# Nanobody mutations at the surface of a RimI-like acetylase

The target was a RimI-like enzyme from Pseudomonadota, annotated as a ribosomal protein S18 acetylase. The binder was a 117-residue nanobody, numbered sequentially rather than by an antibody scheme.

Target sequence: MSDISISAMRPSETVRFGEIWIPWLRDSMGRAPEQEDLRIMASPLTYYREQGGEVFVARLKNEVVGVVAVKSIGGGNYEFAKLVVHEVARGLGIGRLLVQRCLIFVSECAGKALYLQSFYALDTAIQLYKRMGFVQVDAPDGMHVLARTEIVMKAQRNTSSAMNFSKYSSE

Starting nanobody: EVQLVESGGGLVQPGGSLRLSCVGSGRISSRYIMGWYRQAPGQEPEFLARILYSGVTTYADSVKGRFTISRDLAKSTVYLQMDYLKPEDTAVYYCNAFDTETGKNAWGQGTQVTVSS

This is the structural model for those sequences.
């Protein structure tokens, strides 16, 4: 575990993001990327940061082996998507670490909740989300629900989330 | 939506410093994620720095250690302190505010920074 790092994706890692995500899409969904996916994949940091979000990667010995993206969907709500761990790095808990990094990001933004949308065929991922405390809910306002989505899940931030940062002076 | 006005650009010699300011027309509360971008002619916009609600900052590798983002919530102002400027830092610098409640971005008109030898 000491060789695993999670941090924001670098622009130089954009090609590697596609190299992980495209085979997963084909293998897990039996599909090619859609036009919107290709647009996002050309500049993922730009897309997600303009949506108030971020792209995180997991690195094993400096090699990107996992990815996840998070974005705002308004109202203090966030959604993560494109969670993939490369098969050579599965079984190391990297998926959990990437989702946890998204929860930390939501907290850093003083967000209320983190959502995902998925399909029942992705049972392993859904079981991971359940173990992490996500529960099935109706899609919130602001989420663009994909035509094939079968389940939406939510993790709620602690109700005692801090709103008392007014003590900091500007520099 | 909030309106943003950048200032503090200008001509500076290599190795010099500038401080950019971005003033919001309304309340730039901690509800906004505030950031700085730049664009040189013929290039795509480049992310530089961002400050989240909590005060957590993120920097592009190209400017880490040389640029510092900060904010003064009482003055509705965000700053970019730029040190050790290089000719490749020459660009128009834009302030950005992302409203975490509405999901909308606001952009300033930009301020020119020119670093000439």

The target site comprised two helical segments (Arg49 to Gln51; Phe105, Glu108 and Cys109), strand residues Glu54, Ser72 and Tyr78, and glycine-rich loops including Gly52, Gly53 and Gly74 to Gly76. All structures, and all gains, losses and neutral effects, were computational estimates rather than measurements. Each mutant was built on the running best, initially the starting nanobody, and compared with it.

## 1. L52Y/S54R/T100N

The L52Y/S54R/T100N mutant showed much poorer predicted binding. In CDR2, binder Leu52 had rested against target Phe105, Glu108 and Cys109, while binder Ser54 hydrogen-bonded to the backbone of target Glu108. Binder Thr100, in CDR3, had only grazed the target. No reliable pose emerged, possibly because the larger CDR2 side chains crowded the helix.

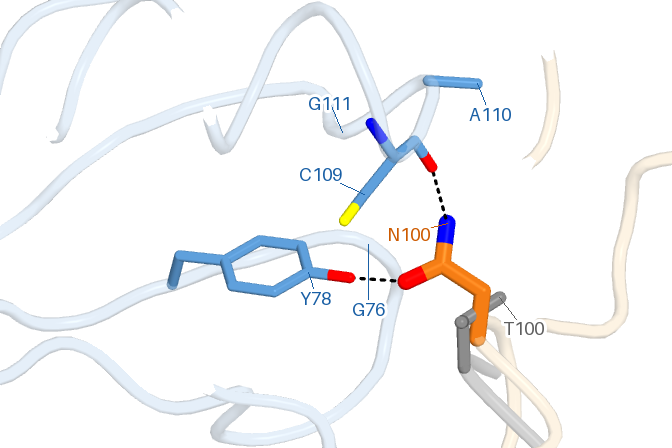
T100N near target Gly76, Tyr78 and Cys109, with the old side chain gray, the new one orange and target residues blue. Throughout, dashed lines are the polar contacts of just the one model drawn; some don't hold up in repeat predictions, and the text doesn't count them.

## 2. Y53W/F98T

For Y53W/F98T, the predicted outcome was a large loss of affinity. Binder Tyr53 (CDR2) had lain against target Cys109 and Ala110, and binder Phe98 (CDR3) against target Gln51, Gly52 and Ser72. With one ring enlarged and the other removed, the complex could not be modelled confidently.

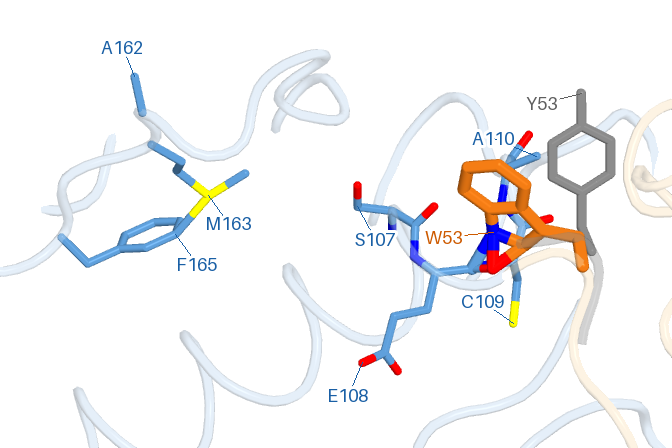
Y53W near target Glu108, Cys109 and Ala110.

## 3. S30D/L52M/D99F

Carrying S30D/L52M/D99F, the nanobody was predicted to bind more weakly than the running best. Binder positions 30 and 99 made no stable contact before or after. Binder Met52 retained target Phe105 and Cys109 but lost Glu108, suggesting that a flexible, unbranched chain fitted less well than leucine.

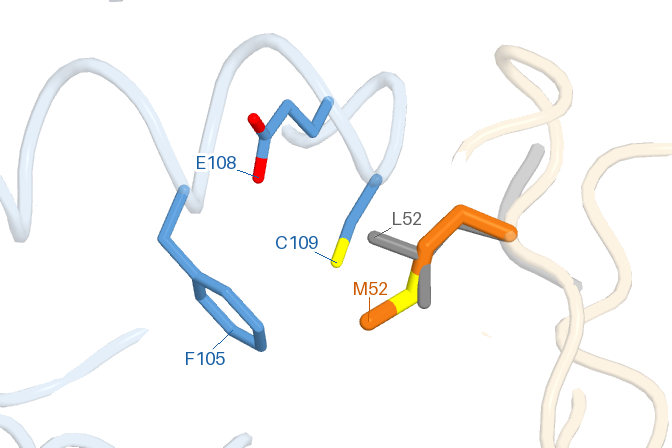
L52M with target Phe105, Glu108 and Cys109.

## 4. L52T/Y53F/T100N

The L52T/Y53F/T100N mutant displayed poorer computed binding. Binder Thr52 gained a hydrogen bond to the target Glu108 backbone but no longer reached target Phe105, and binder Phe53 lost target Cys109. Binder Asn100 added hydrogen bonds to target Tyr78 and the Gly76 and Cys109 backbones. These polar gains apparently did not repay the lost hydrophobic packing.

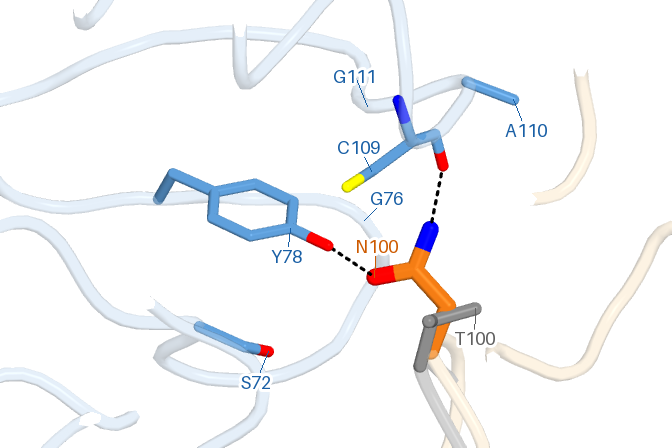
T100N with target Gly76, Tyr78 and Cys109.

## 5. S54D/N105R

For S54D/N105R, the prediction was a steep drop in affinity. Binder Ser54 and Asn105 had hydrogen-bonded to the backbones of target Glu108 and Glu50, respectively, but the mutant had no dependable pose. Aspartate may have been repelled by target Glu108, although its effect was not isolated.

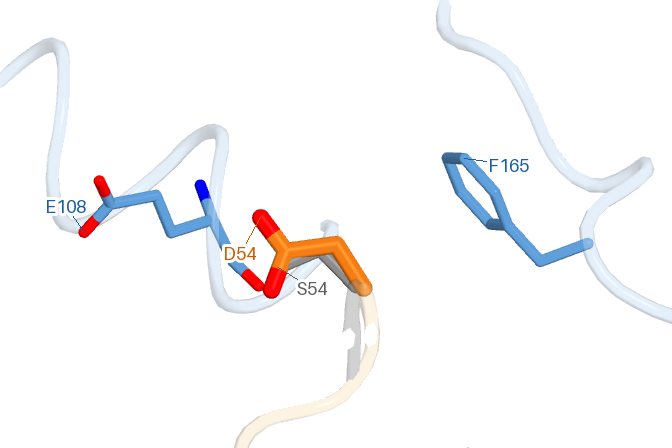
S54D, overlaid on the earlier pose, near target Glu108 and Phe165.

## 6. L52F/Y53W/S54R

With L52F/Y53W/S54R, the nanobody was expected to bind far more weakly than the running best. Three consecutive binder residues that had fitted against target Phe105 and Glu108 to Ala110 were all enlarged. The pose became uncertain, plausibly because of the added bulk.

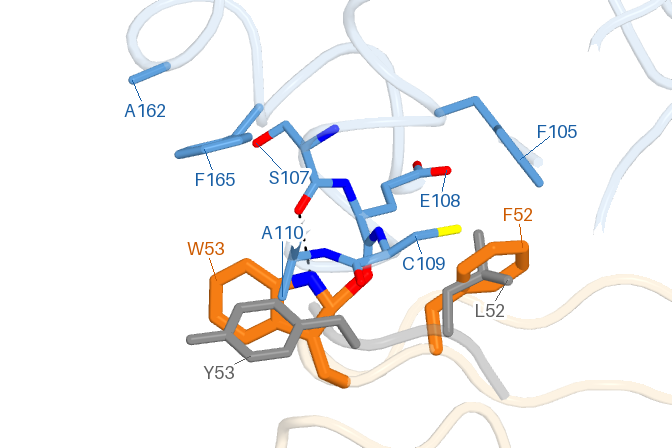
Y53W and L52F near target Phe105, Glu108, Cys109 and Ala110.

## 7. V56I/F98Y/N105Q

The V56I/F98Y/N105Q mutant showed poorer predicted binding. Binder Ile56 (CDR2) and Gln105 (CDR3) preserved their predecessors' contacts with target Glu108 and Glu50, respectively. Binder Tyr98 added hydrogen bonds to target Ser72 and the Gln51 backbone. However, the salt bridge from binder framework residue Asp61 to target Arg10 disappeared, which may have contributed.

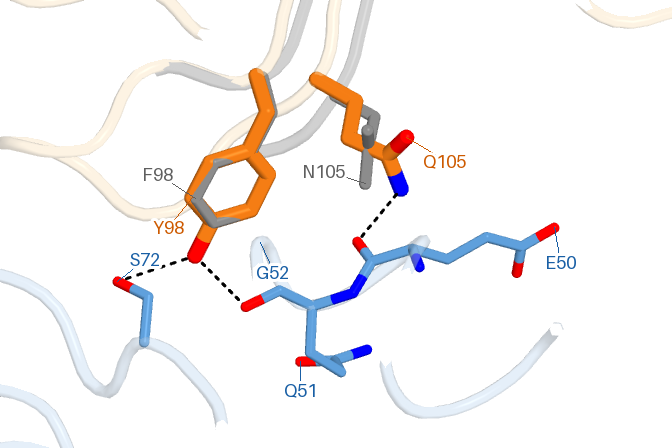
F98Y and N105Q with target Glu50, Gln51, Gly52 and Ser72.

## 8. V56T/F98Y

For V56T/F98Y, the computed outcome was essentially no change in affinity, and the starting design remained the running best. Binder Thr56, similar in shape to valine, still lay against target Glu108. Binder Tyr98 formed the same new hydrogen bonds and also touched target Glu50, without evident net benefit.

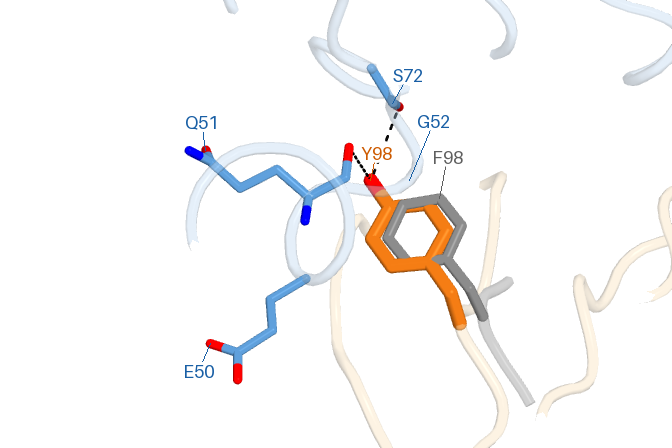
F98Y with target Glu50, Gln51, Gly52 and Ser72.

## 9. S30E/I33M

Carrying S30E/I33M in CDR1, the nanobody was predicted to bind more strongly and became the running best. Binder Ile33 had only brushed target Gly52, Tyr78 and Cys109, whereas the longer Met33 settled against all three. Binder Glu30, like the serine it replaced, made no lasting contact. Better filling of this largely nonpolar patch was therefore the likelier explanation, though neither mutation was tested alone.

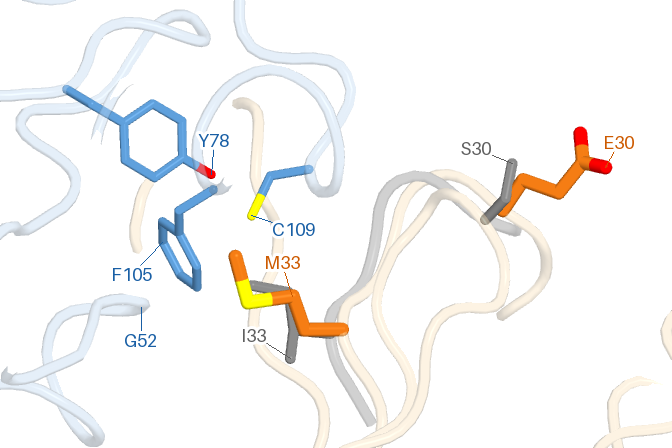
I33M and S30E, shown with target Gly52, Tyr78, Phe105 and Cys109.

## 10. S29D/F98Y

The S29D/F98Y mutant showed far poorer modelled binding. Binder position 29 (CDR1) had no persistent contact in either form. Binder Tyr98 again bonded to target Gln51 and Ser72, and binder Tyr53 gained a backbone hydrogen bond with target Glu108. The contacts did not explain the decline.

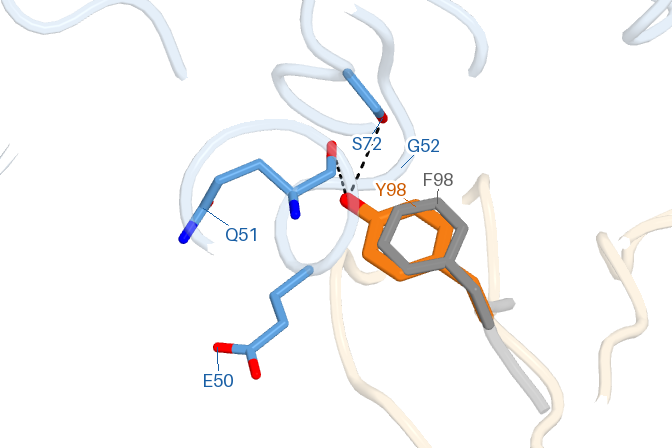
F98Y beside target Gln51, Gly52 and Ser72.

## 11. R50Q/S54N/V56H

For R50Q/S54N/V56H, the predicted outcome was a large loss of affinity. Despite lying near the like-charged target Arg49, binder Arg50 (CDR2) had formed a salt bridge with target Glu54 and a hydrogen bond to the target Gly53 backbone. Neutral glutamine cannot form that bridge, and the other mutations enlarged residues touching target Glu108. No trustworthy pose remained to separate these effects.

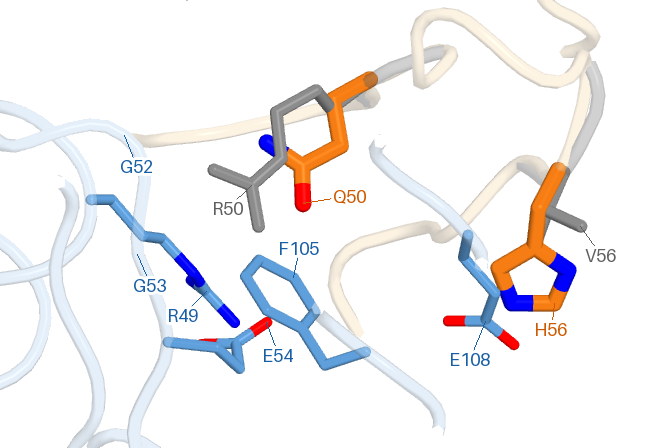
R50Q and V56H, overlaid on the earlier pose, near target Arg49, Glu54 and Glu108.

## 12. L52F/E101Q

With L52F/E101Q, the nanobody was expected to bind more weakly than the running best. Binder Phe52 kept leucine's partners, and binder Gln101 (CDR3) kept the backbone hydrogen bond with target Gly75. Elsewhere, binder Met33, Arg50 and Tyr53 lost their contacts with target Tyr78, Glu54 and Cys109, respectively, although Arg50 gained a bond to the target Arg49 backbone. The larger ring may have displaced its neighbours.

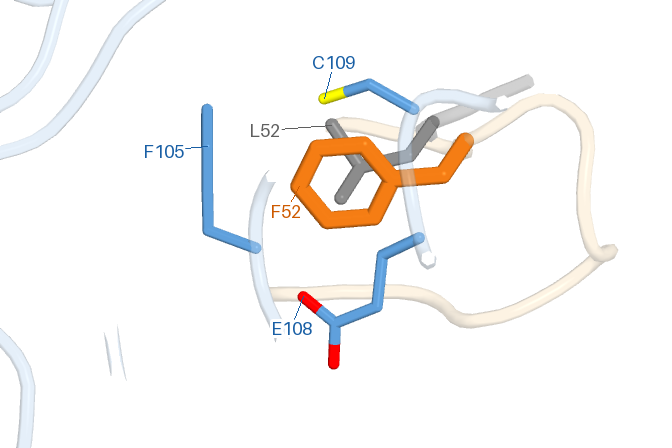
L52F with target Phe105, Glu108 and Cys109.

## 13. T58R/T100E

The T58R/T100E mutant displayed much poorer predicted binding. Binder Thr58 (CDR2) had made only marginal contact with target Glu54, while binder Thr100 shared a backbone hydrogen bond with target Gly76. The long, charged replacements may have been hard to accommodate, but the pose was too uncertain to tell.

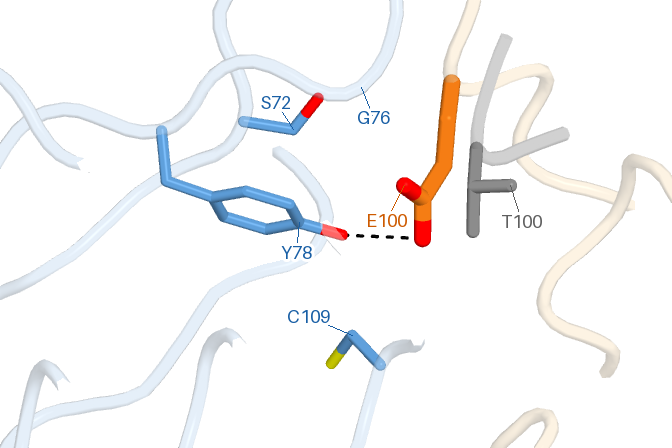
T100E near target Ser72, Gly76 and Tyr78.

## 14. R50Q/T58A/F98Y

For R50Q/T58A/F98Y, computed affinity fell sharply, and no reliable complex was obtained. Binder Thr58 had contributed little contact, and Tyr98 had been accommodated in earlier models. Suspicion therefore fell on losing the salt bridge from binder Arg50 to target Glu54, although R50Q was never isolated.

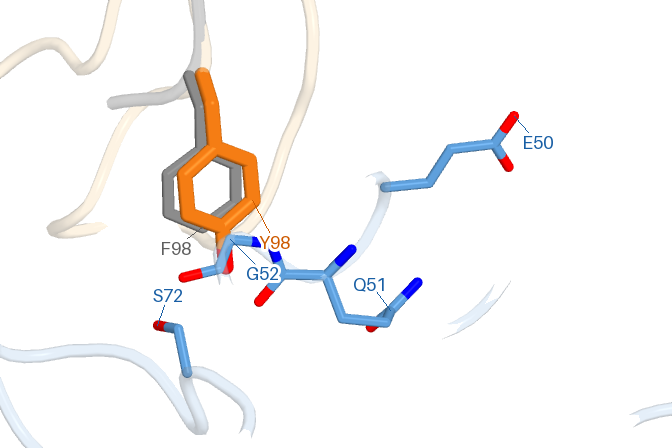
F98Y, overlaid on the earlier pose, near target Gln51, Gly52 and Ser72.

## 15. S54R/F98W/E101D

Carrying S54R/F98W/E101D, the nanobody was predicted to bind more weakly than the running best. Binder Trp98 extended its packing to target Glu50, and binder Asp101 kept the backbone bond with target Gly75. Despite its complementary charge, binder Arg54 lost all of serine's contacts with target Glu108. Binder Leu52 also lost target Phe105 and Cys109, and binder Met33 lost target Tyr78. New contacts from binder Arg31 and Tyr53 apparently did not compensate.

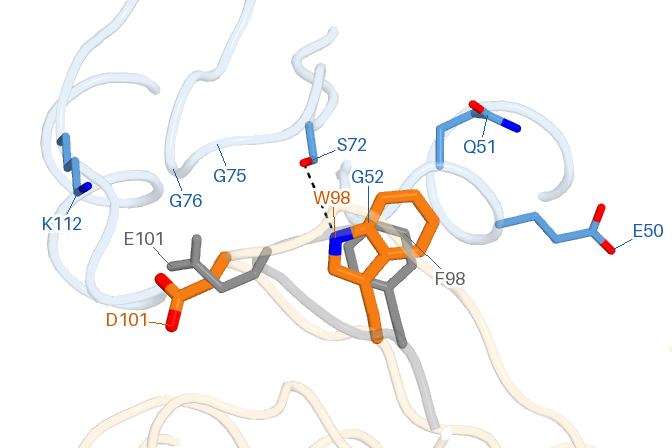
F98W and E101D with target Glu50, Gln51, Ser72 and Gly75.

## 16. V56T/F98Y/G103A

The V56T/F98Y/G103A mutant showed better predicted binding and became the running best. Binder Thr56 stayed against target Glu108, and binder Tyr98 added its hydrogen bonds to target Gln51 and Ser72. Binder Ala103 (CDR3) lightly touched target Gly74, where glycine had made no stable contact, and may have stiffened the loop. Because V56T/F98Y had been neutral before S30E/I33M was adopted, the gain could reflect G103A, the new background, or both.

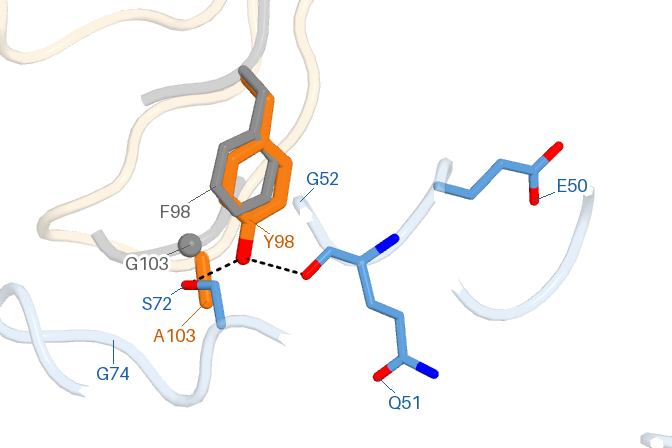
F98Y and G103A with target Gln51, Ser72 and Gly74.

## Final design and target preferences

The best design overall carried S30E/I33M/V56T/F98Y/G103A. Its interface was modelled confidently, and it was predicted to bind far better than the starting nanobody.

Final nanobody: EVQLVESGGGLVQPGGSLRLSCVGSGRISERYMMGWYRQAPGQEPEFLARILYSGTTTYADSVKGRFTISRDLAKSTVYLQMDYLKPEDTAVYYCNAYDTETAKNAWGQGTQVTVSS

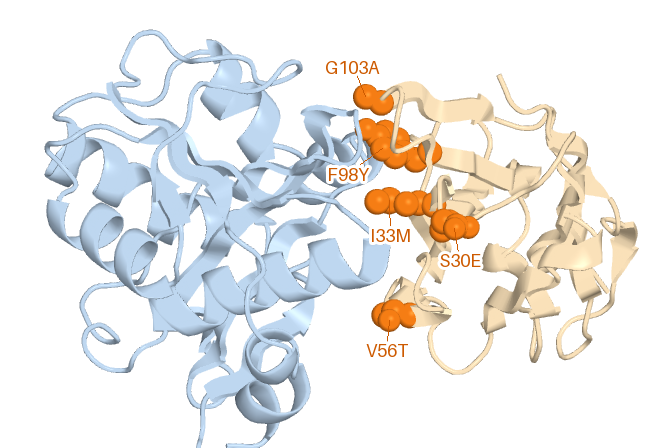
The final complex, with the target pale blue, the binder pale orange and the mutated side chains as orange spheres.

The predictions favored close hydrophobic packing around target Cys109, supplied by binder Met33, Leu52 and Tyr53. Beside target Glu108, they favored small binder residues: serine at 54 and valine or threonine at 56. Binder Arg50 paired with target Glu54, next to framework Phe47 lying against target Arg49. In CDR3, they favored an aromatic residue at 98 against target Gln51, Gly52 and Ser72, though tyrosine's extra hydrogen bonds did not consistently help. Binder Thr100, Glu101 and Asn105 completed the interface by bonding to the target backbone at Gly75, Gly76 and Glu50.

Although every mutant combined several mutations, the predictions argued against replacing binder Leu52 or Tyr53, removing the charge of binder Arg50, or placing larger or charged side chains at binder positions 54 and 100.